The target is the C-terminal domain of a LytR/CpsA/Psr regulator protein from an unclassified Frigoribacterium. Its binding site spans a set of β-strands and the surrounding loops, including the N-terminal segment.

Target sequence: MASTFGLSACSRDTFEERFASQLLIASDIGLDDSDSVAAVSGTGGGPTPTTLKYFLEGTDVGEEVAQGLTDAGFTADDSLNQVWEREKGGLHQLVVLTPYSSDESFAIERGTSDERYVASDDGIRVTIA

The binder is a nanobody, starting from this sequence: QVQLVESGGGLVQAGGSLRLSCAASGRTSSLLTMGWFRQAPGKEREFVAAILWTGGRTYYADSVKGRFTISRDNAKNTVYLQMNSLKPEDTAVYYCAADDTVWYEGFEFEVAYWGQGTQVTVSS

This is the structural model for those sequences.
Amino acid sequence: MASTFGLSACSRDTFEERFASQLLIASDIGLDDSDSVAAVSGTGGGPTPTTLKYFLEGTDVGEEVAQGLTDAGFTADDSLNQVWEREKGGLHQLVVLTPYSSDESFAIERGTSDERYVASDDGIRVTIA
Amino acid sequence: QVQLVESGGGLVQAGGSLRLSCAASGRTSSLLTMGWFRQAPGKEREFVAAILWTGGRTYYADSVKGRFTISRDNAKNTVYLQMNSLKPEDTAVYYCAADDTVWYEGFEFEVAYWGQGTQVTVSS
């Protein structure tokens, strides 16, 4: 039996509400329309939902993602421009950018170890919390 | 697979300090969050502290804020929990936890990887 946790004692949204919020954020920052997306994980294929992640490959994906985040009203929280946050509709929203290199591999779905994205180029993992 | 190994637990008098360590090994390159939970006898496991591997952002449960500090050493794939001003209420098994997703305020989450736990006992 999987246990769920929260970082604070405040009321918590359901998984369905969280996933809906993540999809809206992905749309707001332009990931739905991006030709740079090589893989997406966390779309609900496994037994337990997790954060939504987009894997973008290409030379200019960092600039593309940063522009999308800026246009959607996010601001960078750190000196490396990797943690981005926004207040919208009473929600504190967070997007984390993690660079990766070609040949790194990542699980596509939590709970299945056999399905993996293997990077064919350097890229950015966009994690929508 | 990721394996987490805790160390540093023990017996300490109230007001004292301990430092816990958790070393991660295996497929660690995908990890985004590491942290600590604790479980006292007869109670449910509860969140203590977390740190994002990227950017170093930290989170604390209200009950430990100001007394505990989480930190990381990326070169050793290790996180630390510095526990100061310990109280008998802090007595518990402390578990290292890690995940390849971001743990975030406002939403519930599950934990992908757990350590075996290390006992902390604070005597009055």
């Amino acid at each position: 039996m999987a246990s769920t946790f929260g970082l604070s004692a405040c009321s918590r949204d359901t998984f369905e509400e969280r996933f809906a919020s993540q999809l809206l954020i992905a749309s707001d920052i332009g990931l739905d329309d991006s030709d740079s997306v090589a893989a997406v994980s966390g779309t609900g294929g496994g037994p337990t939902p997790t954060t939504l992640k987009y894997f973008l490959e290409g030379t200019d994906v960092g600039e593309e993602v940063a522009q999308g985040l800026t246009d959607a009203g996010f601001t960078a929280d750190d000196s490396l421009n990797q943690v981005w946050e926004r207040e919208k509709g009473g929600l504190h929203q967070l997007v984390v950018l993690t660079p990766y290199s070609s040949d790194e591999s990542f699980a596509i779905e939590r709970g299945t170890s056999d399905e993996r994205y293997v990077a064919s180029d350097d890229g950015i993992r966009v994690t929508i919390a | 697979q990721v394996q987490l190994v805790e160390s540093g637990g023990g017996l300490v008098q109230a007001g004292g300090s301990l430092r816990l360590s958790c070393a991660a090994s295996g497929r660690t390159s995908s990890l985004l969050t590491m942290g600590w939970f604790r479980q006292a006898p007869g109670k449910e496991r509860e969140f203590v502290a977390a740190i994002l591997w990227t950017g170093g952002r930290t989170y604390y449960a209200d009950s430990v804020k100001g007394r505990f500090t989480i930190s990381r050493d990326n070169a050793k794939n290790t996180v630390y929990l510095q526990m100061n001003s310990l109280k008998p209420e802090d007595t518990a098994v402390y578990y290292c936890a890690a995940d390849d997703t971001v743990w975030y305020e406002g939403f519930e989450f599950e934990v992908a990887y757990w350590g075996q736990g290390t006992q902390v006992t604070v005597s009055s």

Residues are numbered sequentially along each chain, without an antibody numbering scheme, and belong to the binder unless marked as the target's. All structures and effects on binding here are computed by a model, and none is measured in a laboratory. The starting design is the first running best, against which mutations are made and judged until another design replaces it.

What does D100T do in CDR3?

Prediction: Affinity is much lower. The backbone of D100 hydrogen-bonds to target K53, whereas the mutant cannot be placed reliably on the target. Threonine keeps that backbone, so the lost charge or the added branching may be responsible.

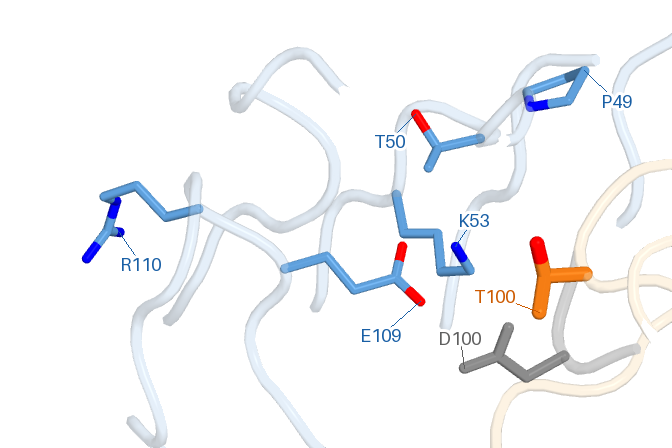
D100T beside target P49, K53 and R110, with the old side chain gray, the new one orange and target residues blue. Each close-up shows one of several predicted models, with close polar atoms joined by dashes; only those that persist from model to model count as bonds in the text.

How does L52Q in CDR2 fare?

Prediction: The modelled interface deteriorates sharply, leaving no dependable binding arrangement. L52 only grazes target V96, too little contact to explain the loss. Leucine may help support the binder's own loops.

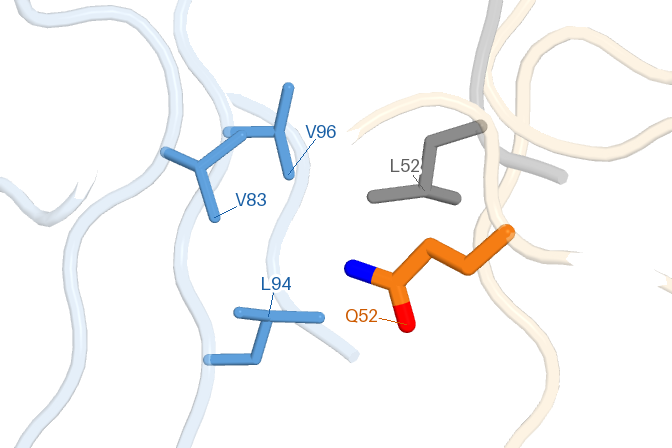
L52Q near target V83, L94 and V96.

What follows from S30D/T54A, in CDR1 and CDR2?

Prediction: Affinity increases, making this the running best. D30 trades serine's backbone bond to target R125 for a salt bridge with target R116 and a hydrogen bond to the backbone of target A107. A54 keeps contact with target Q82 but leaves target V96. The new charge pair is a plausible cause, although neither mutation is tested alone.

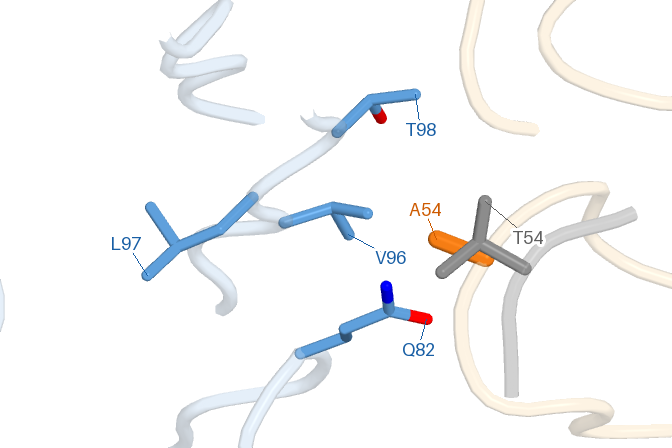
T54A near target Q82, V96 and T98.

What happens with Y104S in CDR3?

Prediction: Affinity is essentially unchanged, and the running best stays. Tyrosine lies against target H92 and L94 and hydrogen-bonds to the former's backbone, while serine only brushes target A129. The ring appears dispensable.

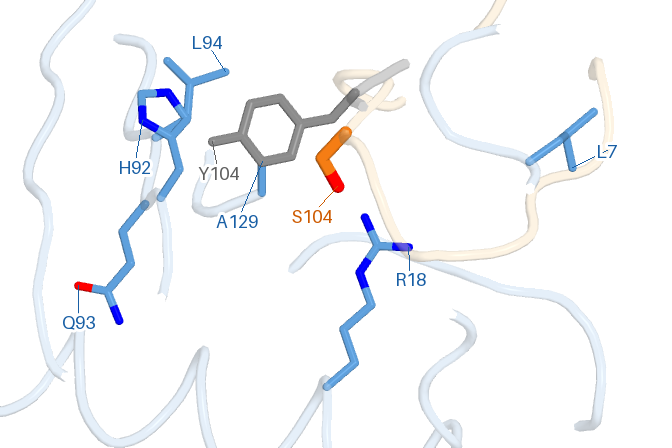
Y104S near target H92, L94 and A129.

How does R57V/D100W/Y104T compare?

Prediction: Affinity falls steeply, and the model finds no convincing complex. The mutations remove the salt bridges from R57 in CDR2 to target E85 and from D100 to target R110, along with the tyrosine ring. Since position 104 tolerates serine, the lost charges are likelier culprits.

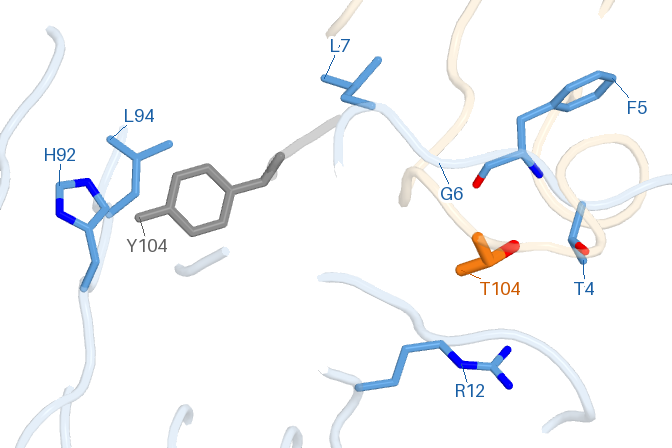
Y104T, overlaid on the earlier design's pose, near target L7, H92 and L94.

What is the effect of G55A/W103L/G106A, across CDR2 and CDR3?

Prediction: Affinity is lower. A55 lacks glycine's backbone hydrogen bond to target Q82, and positions 103 and 106 lose their faint contacts. Framework contacts with target F5 and L7 also go. Replacing glycines may restrict the loops' shapes, but no single mutation can be blamed.

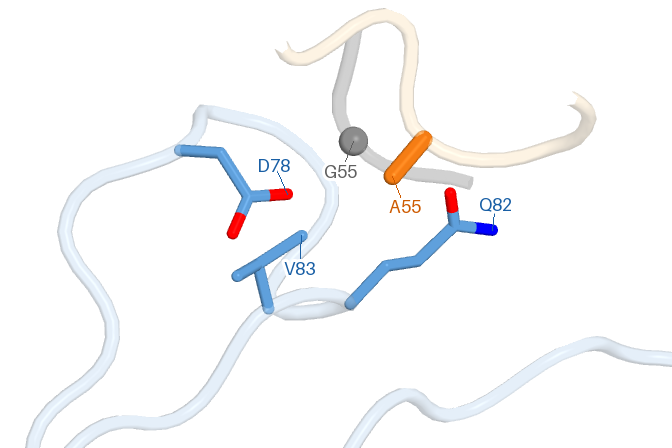
G55A near target D78, Q82 and V83.

Where does D30P/Y104F lead?

Prediction: The modelled interface deteriorates, and the binder shifts. P30 reaches target F106 and R125 but cannot form a salt bridge with target R116. F104 settles against target A129, without tyrosine's bond to target H92. Given the result with Y104S, position 30 probably matters more.

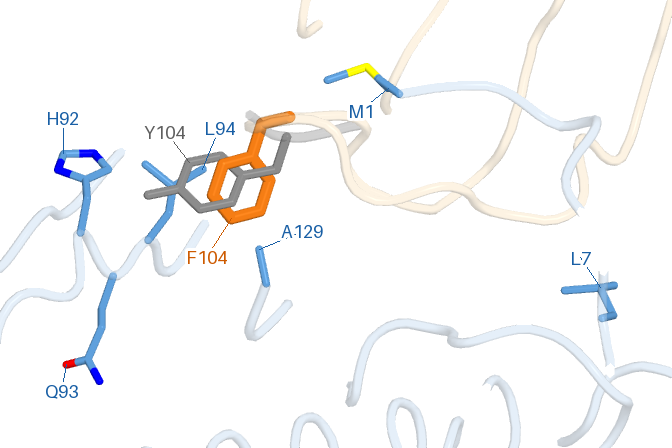
Y104F near target H92, L94 and A129.

What does D100L/E105D do to CDR3?

Prediction: Affinity is far lower, with no trustworthy placement of the binder. Leucine cannot replace the salt bridge from D100 to target R110, while D105 shortens a side chain that touches target S8. The result echoes D100T, though E105D may contribute.

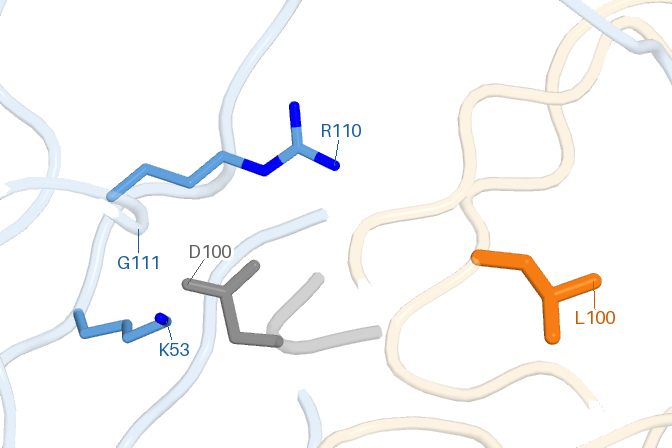
D100L, overlaid on the earlier design's pose, near target K53 and R110.

How does CDR1 respond to L32F?

Prediction: Affinity decreases greatly. Leucine rests against target R125 and T127, whereas phenylalanine keeps the latter and meets target V96. Elsewhere, F47 and Y59 lose target L7. The bulky ring may fit poorly here and disturb how the binder sits.

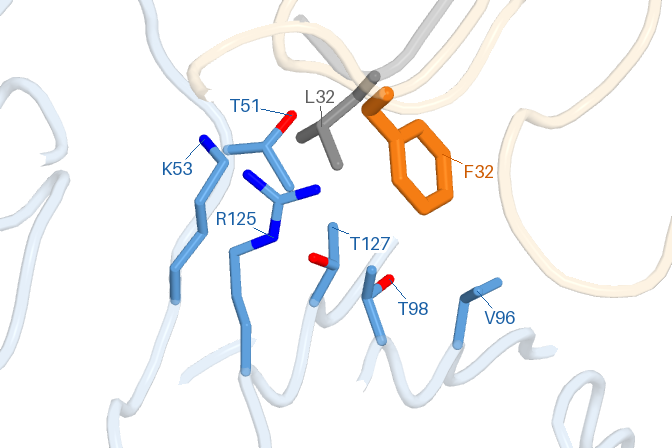
L32F among target K53, V96, R125 and T127.

What comes of D30S/E110D, in CDR1 and CDR3?

Prediction: The modelled interface deteriorates severely. S30 regains its backbone bond to target R125 but gives up target R116 and A107, and neighbouring S29 loses hydrogen bonds too. D110 holds target T48 but no longer reaches target A2 or T4. This again suggests a role for the acid at 30, without isolating it.

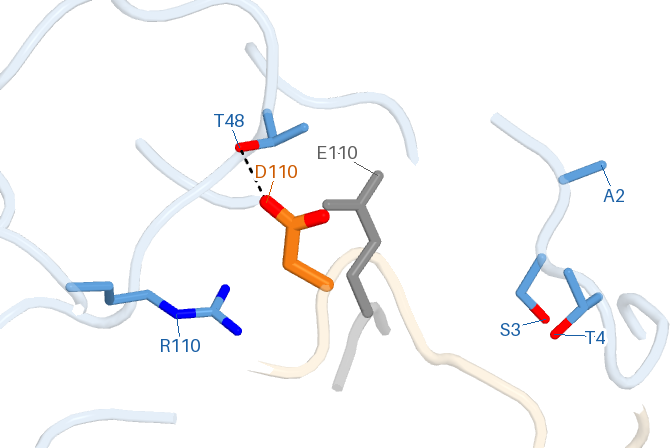
E110D near target A2, T4, T48 and R110.

How does G55Y/E108V perform?

Prediction: Affinity decreases, and the binder changes position. Y55 exchanges the bond to target Q82 for contacts with target V96, L97 and T98. In CDR3, V108 touches target L7 in place of glutamate's hydrogen bond to target T4 and salt bridge with target R12. The new contacts apparently fail to compensate.

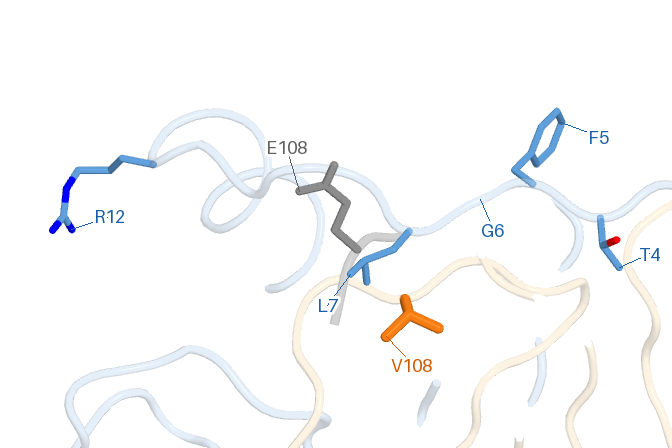
E108V near target T4, L7 and R12.

What changes with L32I/Y104L/V111I?

Prediction: Affinity stays about level, so the running best is retained. The binder shifts, with I32 adding target K53 to leucine's contacts and L104 lying against target A129. I111 in CDR3 loses valine's contact with target F5, which framework F47 picks up. Gains and losses may cancel.

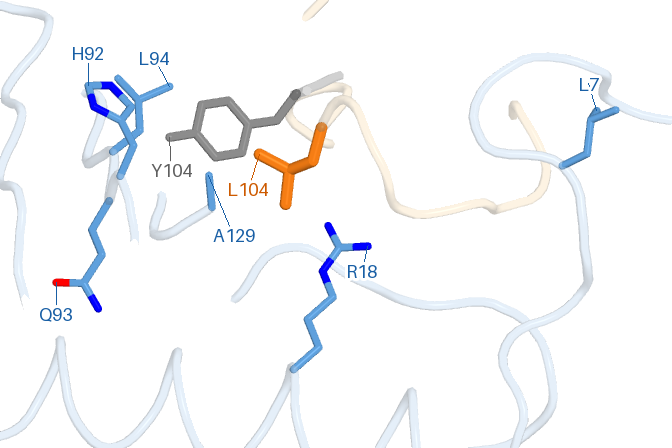
Y104L near target H92, L94 and A129.

What does L32V/T101R/E108D bring?

Prediction: The modelled interface improves, and this becomes the running best. The contacts offer little explanation: V32 only skims target K53 and R125, R101 in CDR3 touches target T51 as threonine does, and D108 has no lasting contact. A new backbone bond from L31 to target R125 may help, but no mutation can take the credit alone.

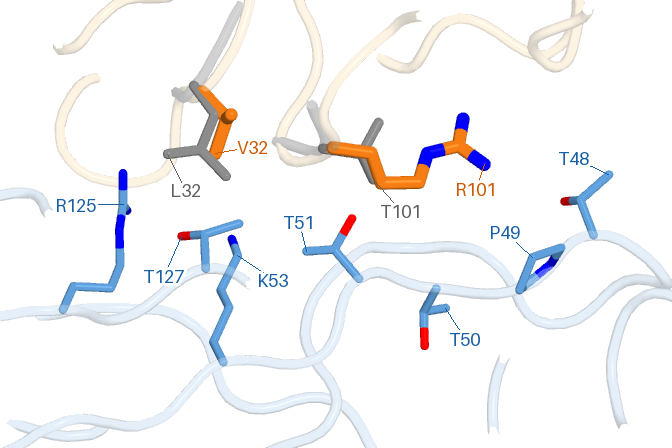
T101R and L32V near target T51, K53, R125 and T127.

How does V102I/Y104R fare in CDR3?

Prediction: Affinity hardly moves, and neither mutation is kept. I102 extends valine's contact with target A129 to target L94, V96 and T127. R104 bonds to the backbone of target H92, but puts a positive charge near target R18, tyrosine's hydrogen-bond partner in the running best. Repulsion may offset the extra packing.

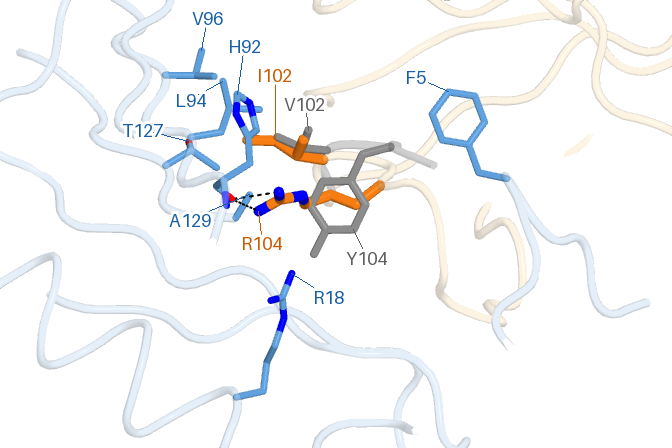
V102I and Y104R near target R18, H92, V96 and A129.

What does E110D do alone?

Prediction: Affinity is about the same, leaving the running best in place. E110 has no consistent contact in this background, and D110 merely grazes target R110. This points toward D30S as the cause of the earlier loss, although the backgrounds differ.

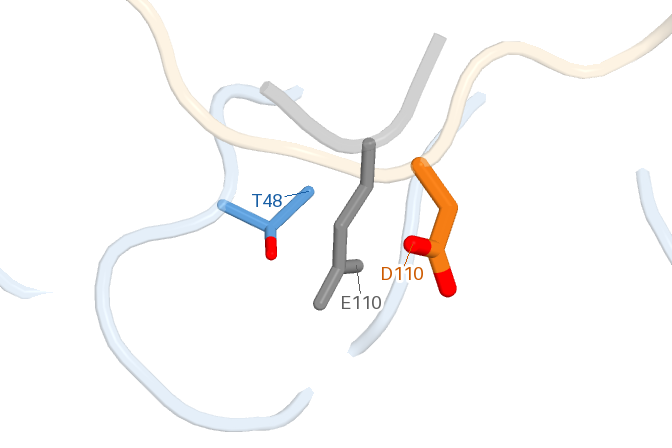
E110D near target T48.

What results from D100Y/R101M/F109L in CDR3?

Prediction: Affinity drops sharply, and no reliable complex emerges. In the running best, the D100 backbone bonds to target K53, R101 touches target T51, and F109 has no stable partner. The effects cannot be separated, but every design replacing D100 has had this outcome.

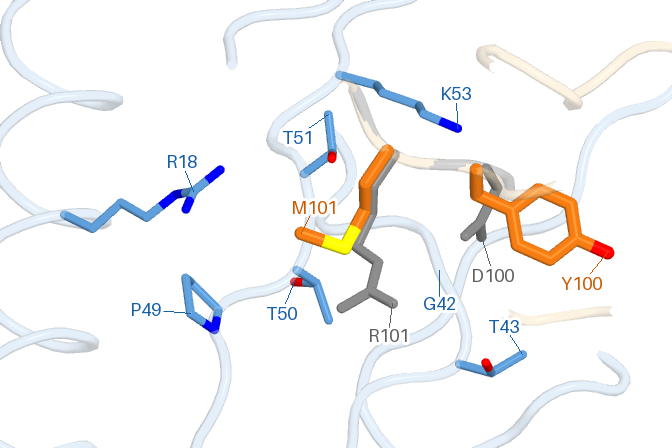
D100Y and R101M, overlaid on the earlier design's pose, near target P49, T51 and K53.

What happens with V32E in CDR1?

Prediction: Affinity is higher, and this design becomes the running best. Where valine makes only glancing contact, glutamate forms salt bridges with target K53 and R125 and a hydrogen bond to target T127. V102 also gains contact with target V96 and T127. A flexible acidic side chain appears well matched to this basic, polar patch.

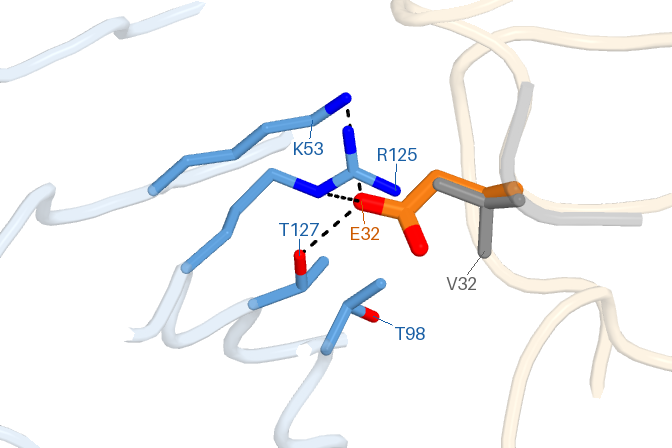
V32E among target K53, R125 and T127.

The best design overall carries S30D/L32E/T54A/T101R/E108D. Its predicted affinity is much higher than that of the start, and its interface is modelled with confidence.

Its sequence is: QVQLVESGGGLVQAGGSLRLSCAASGRTSDLETMGWFRQAPGKEREFVAAILWAGGRTYYADSVKGRFTISRDNAKNTVYLQMNSLKPEDTAVYYCAADDRVWYEGFDFEVAYWGQGTQVTVSS

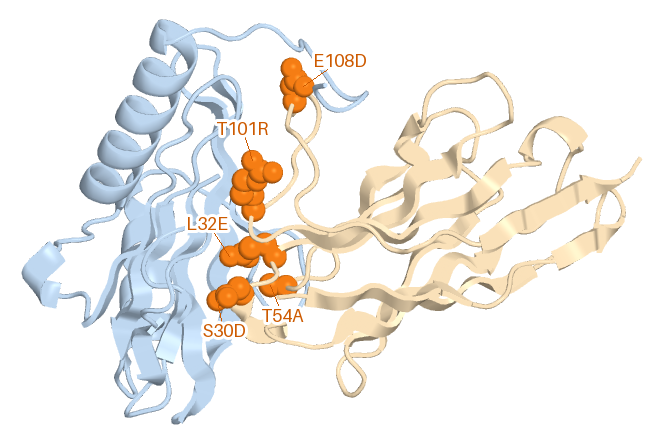
The whole final complex, with the target pale blue, the binder pale orange and side chains that differ from the start as orange spheres.

For this target, the predictions favor acidic side chains facing its basic residues: D30 against target R116, E32 between target K53 and R125, and D100 beside target R110. Single mutations support positions 32 and 100, while the case for 30 rests on combinations. R57 supplies the opposite charge for target D77 and E85, though it is never tested alone.

Around these charge pairs, the predictions favor keeping leucine at 52, glycine at 55 for its backbone bond to target Q82, and a compact hydrophobic residue at 102 against target V96, T127 and A129. Position 104 tolerates varied side chains, and 110 accepts either acid in the later background. The changes to avoid are replacing D100, removing the charge at 30, and placing glutamine at 52 or phenylalanine at 32.